# Side-chain changes in a minibinder for an Omp19 domain-containing protein

The starting design was a 68-residue minibinder that laid its first helix across the strands and adjoining loops of its target, an alkaline proteinase inhibitor/outer membrane lipoprotein Omp19 domain-containing protein from Histidinibacterium lentulum.

Target sequence, possibly one domain of the protein: MAQPVAGAPPQGTAPAPASLQERLSGSRLDLREQGGDAEPMTMLLNADGTSQTSVAGLTLTARWQATGDQLCQTDVRFMGMPSDDPSPQCVRVAVSGDRITMTGPGSDGDPETMTGTITPL

Starting binder sequence: RRRRRRRLRRFRWLYRWFYRQILRILFQRLRRSDDDGDDELQRLIIEVMRAFDPDEADPAADFFRRRQ

The predicted pose of the binder on its target:
Amino acid sequence: MAQPVAGAPPQGTAPAPASLQERLSGSRLDLREQGGDAEPMTMLLNADGTSQTSVAGLTLTARWQATGDQLCQTDVRFMGMPSDDPSPQCVRVAVSGDRITMTGPGSDGDPETMTGTITPL
Amino acid sequence: RRRRRRRLRRFRWLYRWFYRQILRILFQRLRRSDDDGDDELQRLIIEVMRAFDPDEADPAADFFRRRQ
């Protein structure tokens, strides 16, 4: 897979993803809450538009799409059972290198940020 | 009048979203099969609520209220 390319090192124009969709497509997100008691969360964002989110042996599936700075999931299912909530479930995200930061509302209104890593599938 | 609660260990919003989605789907299924009460479904709901750490039991119970 590695090509012997001489004299073409990446420069200050690291290939910026054309979109958040392209950046996250075919990736695995490992999201970890601080404080060792939290179960690790893994999200697979498949290139075919499906996702799997797993915590503690439980898995949700959905369809995902990213536009602008939002990652949205729809058609959420658990054990094949669909949710009857038609609302897209969206979160604001920021990507820097191989790290992703997700920001959402805390239970008392304070924004909460979770950070994870992006790994190619 | 709201009651002040001790700041308990809080799940981050993404974990709460995850477990809320599961519980929503399970309760949705339970209500549709309410003719006999699916004991296995109820046990699954309880098990998920335990994994969720019901220190927010009152707020989690409010998640399932649909009127207001």

Binder Trp13, Leu14, Tyr15, Trp17 and Phe18 covered a largely nonpolar surface that included target Met41, Val55, Leu60, Val91 and Met114. Farther along the helix, binder Ile25 and Leu26 met target Phe78, and binder Arg24 formed a salt bridge with target Asp85.

All structures and outcomes here were computed by a structure prediction model; none was measured in an assay. Each mutant was built on the running best, initially the starting design, and compared with it. Mutated residues always belong to the binder.

## Mutant 1

Arg10 was changed to Gln, Tyr15 to Trp and Ile25 to Leu. Arg10 had hydrogen-bonded to target Ser107, Tyr15 had lain against target Glu39, Met41, Val55 and Met114, and Ile25 had nestled in the target loop around Phe78.

Predicted affinity fell. Trp15 reached additional target residues, but Gln10 lost the hydrogen bond and Leu25 lost target Met81 and Pro82. Those losses may have outweighed anything the larger ring offered.

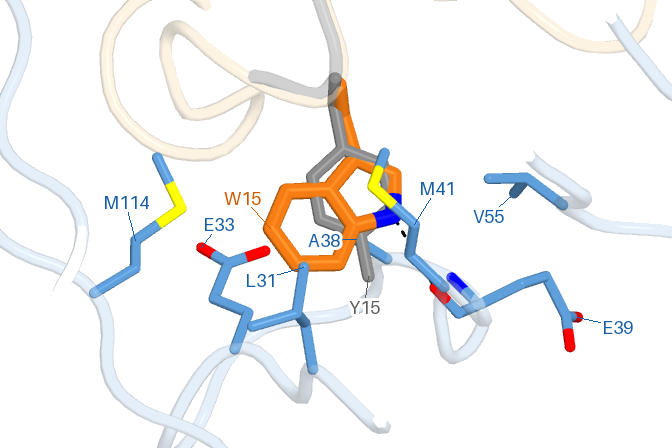
Tyr15 to Trp, with the old side chain gray, the new one orange and target residues, including Glu39, Met41 and Met114, blue. Dashes in these pictures mark polar contacts in a single prediction; the description keeps to bonds found in a majority of the models.

## Mutant 2

This mutant combined Arg12 to Tyr, Trp13 to Lys and Ile25 to Met. Arg12 had touched target Glu33 and Met114, Trp13 a target patch around Val91, Met102 and Gly104, and Ile25 the target's Phe78 loop.

The predicted loss was large. Lys13 kept a backbone hydrogen bond to target Glu112 but left the patch, while Tyr12 lost target Met114 and Met25 lost target Met81. A charged chain probably suited the nonpolar patch poorly, although its effect was not isolated.

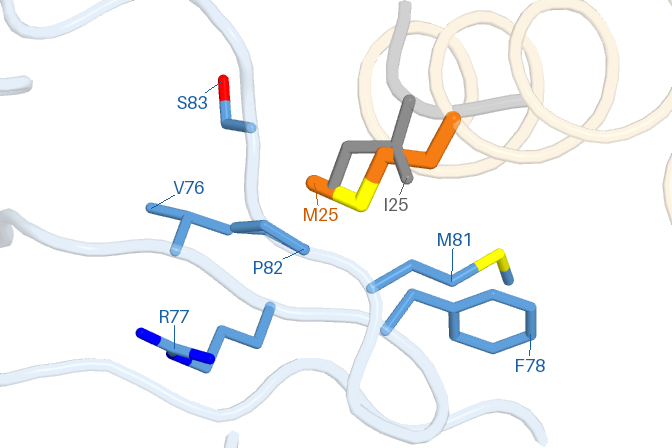
Ile25 to Met beside target Val76, Phe78 and Met81.

## Mutant 3

The mutations were Phe18 to Leu, Arg24 to Asn and Leu26 to Trp. Phe18 had sat among target Met41, Val55, Leu58 and Leu60, Arg24 had paired with target Asp85, and Leu26 had touched target Phe78.

By the model, this mutant was far less likely to bind. It could not be placed reliably on the target, so no contacts were available to explain the result.

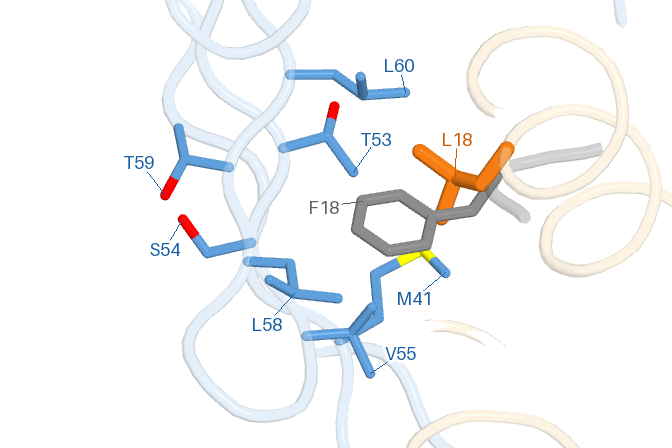
Phe18 to Leu with target Met41, Val55, Leu58 and Leu60.

## Mutant 4

Arg9 was mutated to Glu, Arg12 to Ser and Ile22 to Thr. Arg9 had made no lasting contact, Arg12 had rested on target Glu33 and Met114, and Ile22 on target Leu58, Leu60 and Phe78.

Predicted affinity rose, and all three mutations entered the running best. Ser12 kept its neighbors and added a backbone hydrogen bond to target Glu33, Glu9 brushed target Ser107, and Thr22 retained only target Phe78. Binder Gln21 gained a hydrogen bond to target Ser83. Smaller side chains may have let the helix settle differently, but no single mutation could be credited.

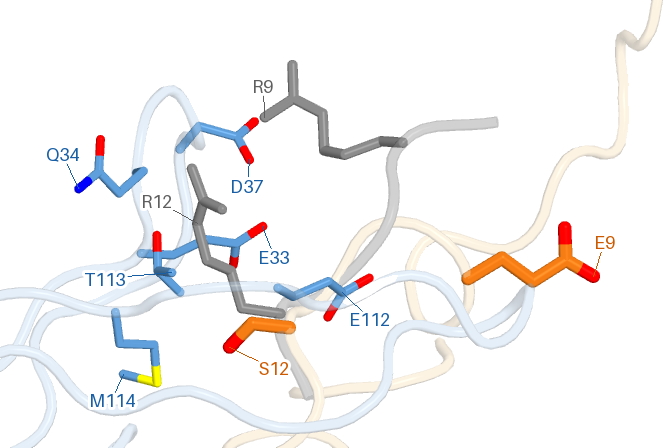
Arg12 to Ser and Arg9 to Glu with target Glu33, Glu112 and Met114.

## Mutant 5

Phe18 to Arg came with Leu41 to Ile and Glu47 to Val in the second helix. Phe18 had contacted target Thr53, Val55 and Leu58 through Leu60; Leu41 had no stable partner, and Glu47 had grazed target Leu58.

The predicted effect was strongly negative. Arg18 reached target Met41 but lost target Val55, Leu58 and Thr59, and binder Tyr15 lost its hydrogen bond to target Glu39. With the other mutations outside the main interface, a charge in this hydrophobic site was the likeliest cause.

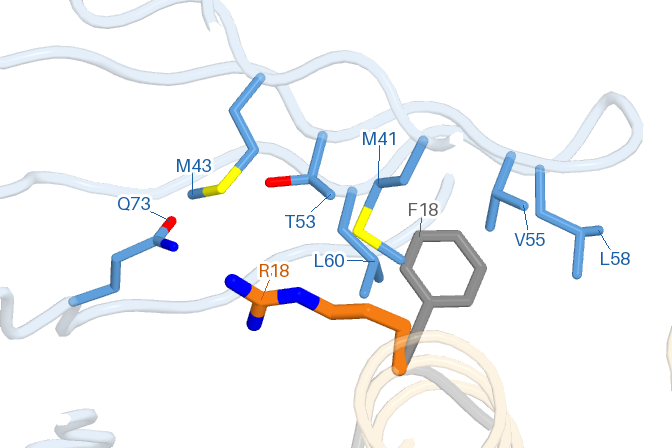
Phe18 to Arg among target Met41, Thr53, Val55 and Leu60.

## Mutant 6

Arg16 was changed to Leu, Trp17 to Asn and Leu26 to Asp. Arg16 had bonded to target Glu112 and the Pro105 backbone, Trp17 had covered target Leu60, Val76 and Gln89, and Leu26 had met target Phe78.

Predicted affinity fell steeply, and the model found no dependable arrangement for the complex. Removing a salt bridge and two hydrophobic side chains together was plausibly too costly, though their shares remained unknown.

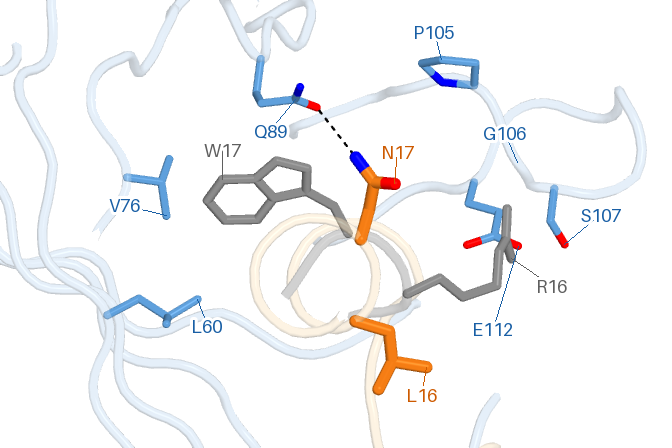
Trp17 to Asn and Arg16 to Leu with target Leu60, Gln89, Pro105 and Glu112.

## Mutant 7

This mutant carried Thr22 to Ala, Arg24 to Trp and Arg29 to His. Thr22 had touched target Phe78, Arg24 had formed a salt bridge with target Asp84, and Arg29 had leaned on target Met81.

A large predicted loss followed. Ala22 and His29 kept those neighbors, and His29 added a hydrogen bond to the target Pro82 backbone. Trp24 hydrogen-bonded to target Asp84 but could not offset its charge, which may have mattered on this acidic loop.

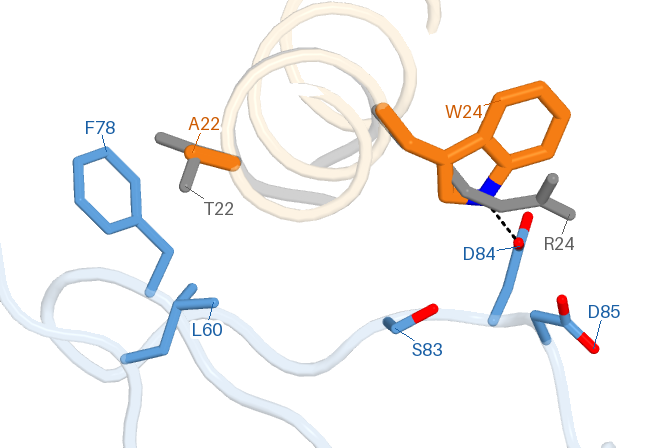
Arg24 to Trp and Thr22 to Ala with target Phe78, Asp84 and Asp85.

## Mutant 8

Phe18 to Leu was combined with Gln28 to Arg and Arg32 to Gly. Phe18 had filled the site around target Val55 and Leu58, Gln28 had hydrogen-bonded to the target backbone at Pro82 and Asp84, and Arg32 had no persistent contact.

These mutations were expected to hurt greatly. Leu18 gained target Met41 but lost target Leu58 and Thr59, and Arg28 traded the backbone bonds for a salt bridge with target Asp84. Either change could have contributed, and glycine may also have loosened the helix.

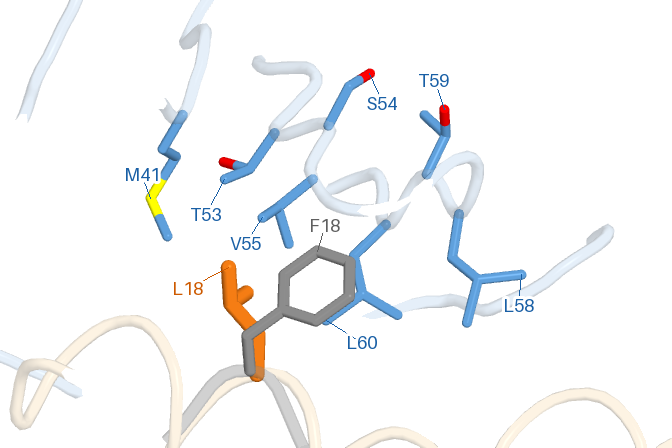
Phe18 to Leu beside target Thr53, Val55, Leu58 and Thr59.

## Mutant 9

The mutations were Trp13 to Leu, Arg16 to Ile and Trp17 to His. Trp13 had lain over target Val91, Gly104 and Pro105, Arg16 had paired with target Glu112, and Trp17 had spanned target Leu60, Val76 and Gln89.

The model rated binding far less likely. Leu13 and His17 only skimmed target Glu112 and Gln89, respectively, and Ile16 held no contact. Binder Gln21 and Gln28 each lost a hydrogen bond, suggesting that the smaller side chains disturbed the seating of the whole helix.

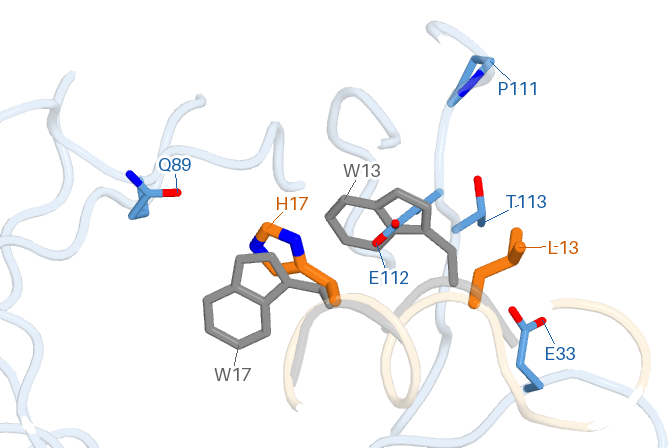
Trp13 to Leu and Trp17 to His near target Gln89 and Glu112, with the old binder laid onto the new pose.

## Mutant 10

Arg24 was mutated to Asn, Leu26 to Phe and Gln28 to Met. These had engaged, respectively, target Asp84 and Asp85, target Phe78, and the target backbone at Pro82 and Asp84.

Predicted affinity dropped sharply. Phe26 still met target Phe78, but Asn24 made no salt bridge, and Met28 lay against target Ser83 and Asp84 without hydrogen bonds. This end of the loop appeared to need polar partners.

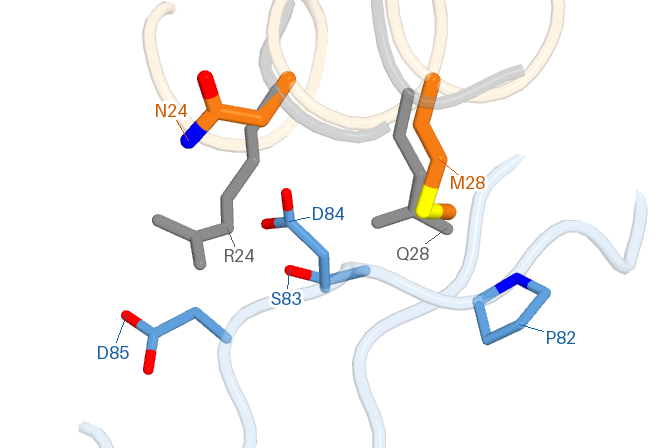
Gln28 to Met and Arg24 to Asn beside target Pro82 through Asp85.

## Mutant 11

This mutant combined Trp13 to Phe, Arg29 to Met and Glu47 to Arg. Trp13 had contacted target Val91, Gly104 and Pro105, Arg29 target Met81, and Glu47, faintly, target Leu58.

The result was a predicted gain, and the mutant became the running best. Phe13 left target Pro105 and added contact with target Met102, Thr103 and Glu112 through Met114. Met29 touched target Met79 as well as Met81, Arg47 stayed peripheral, and binder Arg31 gained a salt bridge with target Asp84. A better-fitting ring and a nonpolar partner for the methionines may both have helped.

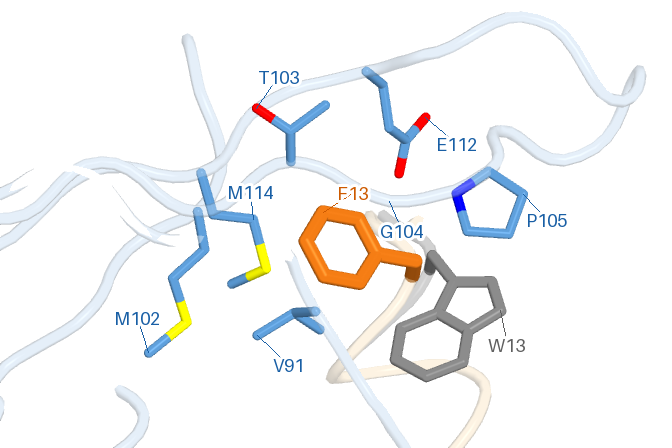
Trp13 to Phe with target Val91, Met102, Gly104 and Met114.

## Mutant 12

Tyr15 was changed to Asp, Gln28 to Arg and Met29 to Glu. Tyr15 had combined broad packing with hydrogen bonds to the target backbone at Glu39 and Met41. Gln28 had bonded to target Pro82 and Asp84, and Met29 had touched target Met79 and Met81.

The predicted effect was negative. Asp15 scarcely reached the target, Arg28 exchanged its hydrogen bonds for a salt bridge with target Asp84, and Glu29 lost target Met79. Aspartate probably fitted poorly near target Glu33 and Glu39, being both short and like-charged.

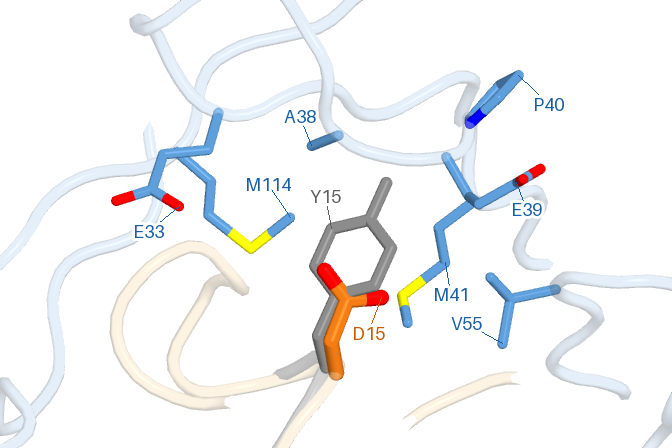
Tyr15 to Asp with target Glu33, Glu39, Met41 and Val55.

## Mutant 13

The mutations were Leu8 to Ile, Gly37 to Arg and Ile46 to Val. None of the old residues had consistently touched the target.

Predicted affinity was essentially unchanged, and the mutations were not kept. Arg37 brushed target Met79 and the others stayed clear, consistent with these positions contributing little to the interface.

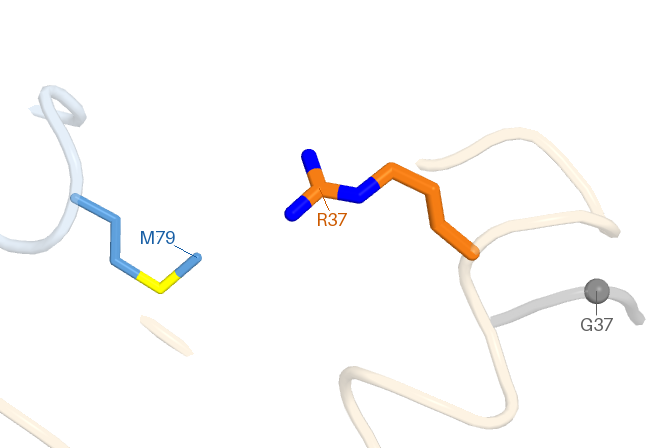
Gly37 to Arg near target Met79, with the old binder laid onto the new pose.

## Mutant 14

Phe13 was mutated to Ile, Tyr15 to Asn and Phe18 to Leu. Their rings had occupied the target sites around Met102, Met41 and Leu58, respectively.

By the model, the mutant was less likely to bind. Ile13 kept target Val91, Gly104 and Glu112 but lost target Met102 and Met114, Asn15 made only glancing contacts, and Leu18 lost target Leu58. The smaller side chains apparently left these sites underfilled.

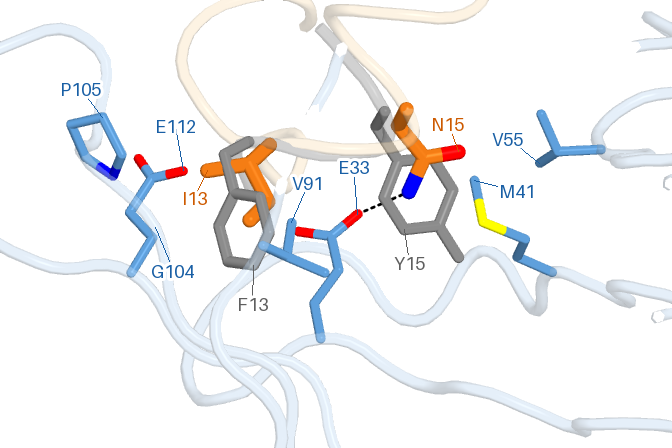
Phe13 to Ile and Tyr15 to Asn with target Met41, Val55, Val91 and Gly104.

## Mutant 15

Tyr15 to Ser accompanied Gln28 to Arg and Met29 to Glu. Tyr15 had bonded to target Glu39 and Met41, Gln28 to target Pro82 and Asp84, and Met29 had rested on target Met79 and Met81.

There was a predicted loss. Ser15 only grazed target Met41 and Val55, while Arg28 and Glu29 behaved as in mutant 12. Since neutral serine fared much like aspartate, charge at position 15 was unlikely to explain that earlier loss alone.

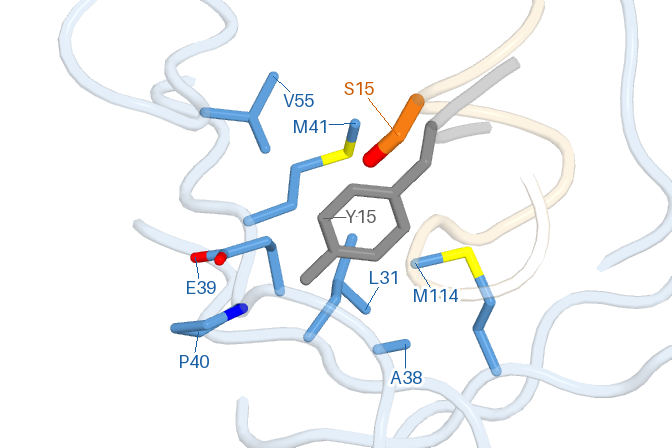
Tyr15 to Ser with target Glu39, Met41, Val55 and Met114.

## Mutant 16

This mutant carried Arg16 to Gln, Arg31 to Gly and Arg47 to Ser. Arg16 and Arg31 had formed salt bridges with target Glu112 and Asp84, respectively, and Arg47 had skirted target Ala56 through Leu58.

The combination was expected to hurt. None of the new residues held a contact, and binder Phe13 lost its backbone hydrogen bond to target Glu112. Weaker charge pairing with the acidic surface was a likely reason.

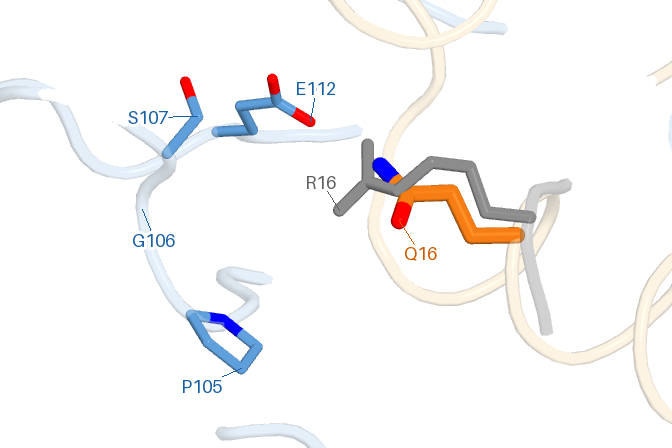
Arg16 to Gln beside target Pro105, Gly106, Ser107 and Glu112.

## Mutant 17

Phe11 was changed to Met, Tyr15 to Ser and Arg24 to Gly. Phe11 had touched target Ala38, Tyr15 the site around target Met41, and Arg24 target Asp84 and Asp85.

Predicted affinity declined. Ser15 found a hydrogen bond to target Glu33, but Met11 made only marginal contacts and Gly24 none. The new bond seemingly could not replace the lost aromatic packing and salt bridge.

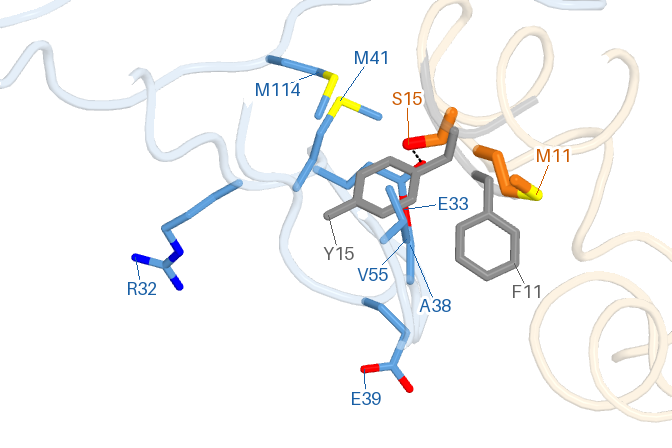
Tyr15 to Ser and Phe11 to Met with target Glu33, Ala38 and Met41.

## Mutant 18

The mutations were Arg7 to Lys, Ile25 to Val and Arg47 to Pro. Arg7 had no regular partner, Ile25 had contacted target Val76, Arg77, Phe78, Met81 and Ser83, and Arg47 had lightly touched target Ala56 through Leu58.

The predicted loss was large. Val25 no longer reached target Val76 or Arg77, and neither Lys7 nor Pro47 engaged the target. Proline may also have disrupted the second helix, so the shorter side chain at position 25 could not be blamed alone.

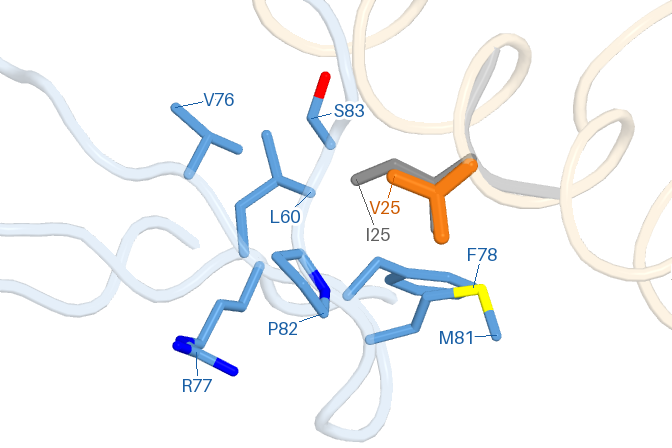
Ile25 to Val with target Val76, Arg77, Phe78 and Met81.

## The final design and what the target favored

The overall best was mutant 11, with a predicted affinity far above that of the starting design. It carried Arg9 to Glu, Arg12 to Ser, Trp13 to Phe, Ile22 to Thr, Arg29 to Met and Glu47 to Arg.

Final binder sequence: RRRRRRRLERFSFLYRWFYRQTLRILFQMLRRSDDDGDDELQRLIIRVMRAFDPDEADPAADFFRRRQ

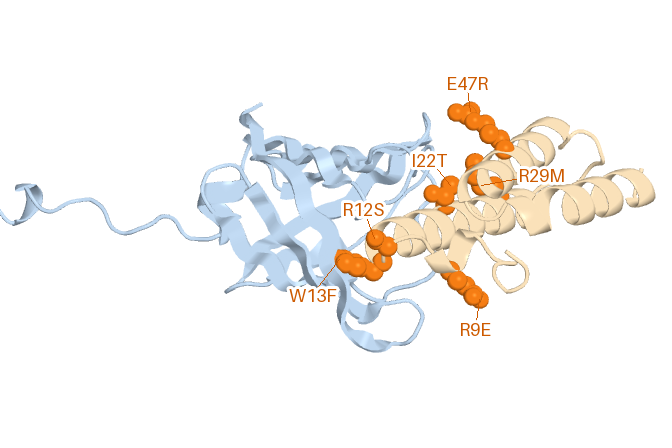
The final complex, with the target pale blue, the binder pale orange and side chains that differ from the start as orange spheres.

Because mutations came in groups, preferences at single positions remain inferences. The predictions favored a helix presenting aromatic side chains to the target's nonpolar strands: binder Phe13 by target Val91 and Met102, binder Tyr15 by target Met41, and binder Trp17 and Phe18 around target Leu60. They favored nonpolar binder Ile25, Leu26 and Met29 against the target loop bearing Phe78, Met79 and Met81, and accepted small polar residues at binder positions 12 and 22.

Around this core, the predictions favored arginines at binder positions 16, 24 and 31 to pair with target Glu112 and Asp84, and binder Gln28 to hydrogen-bond to the loop backbone. They disfavored combinations that replaced the aromatic rings with small or charged side chains, altered binder Ile25, removed those polar partners, or put glycine or proline into the helices.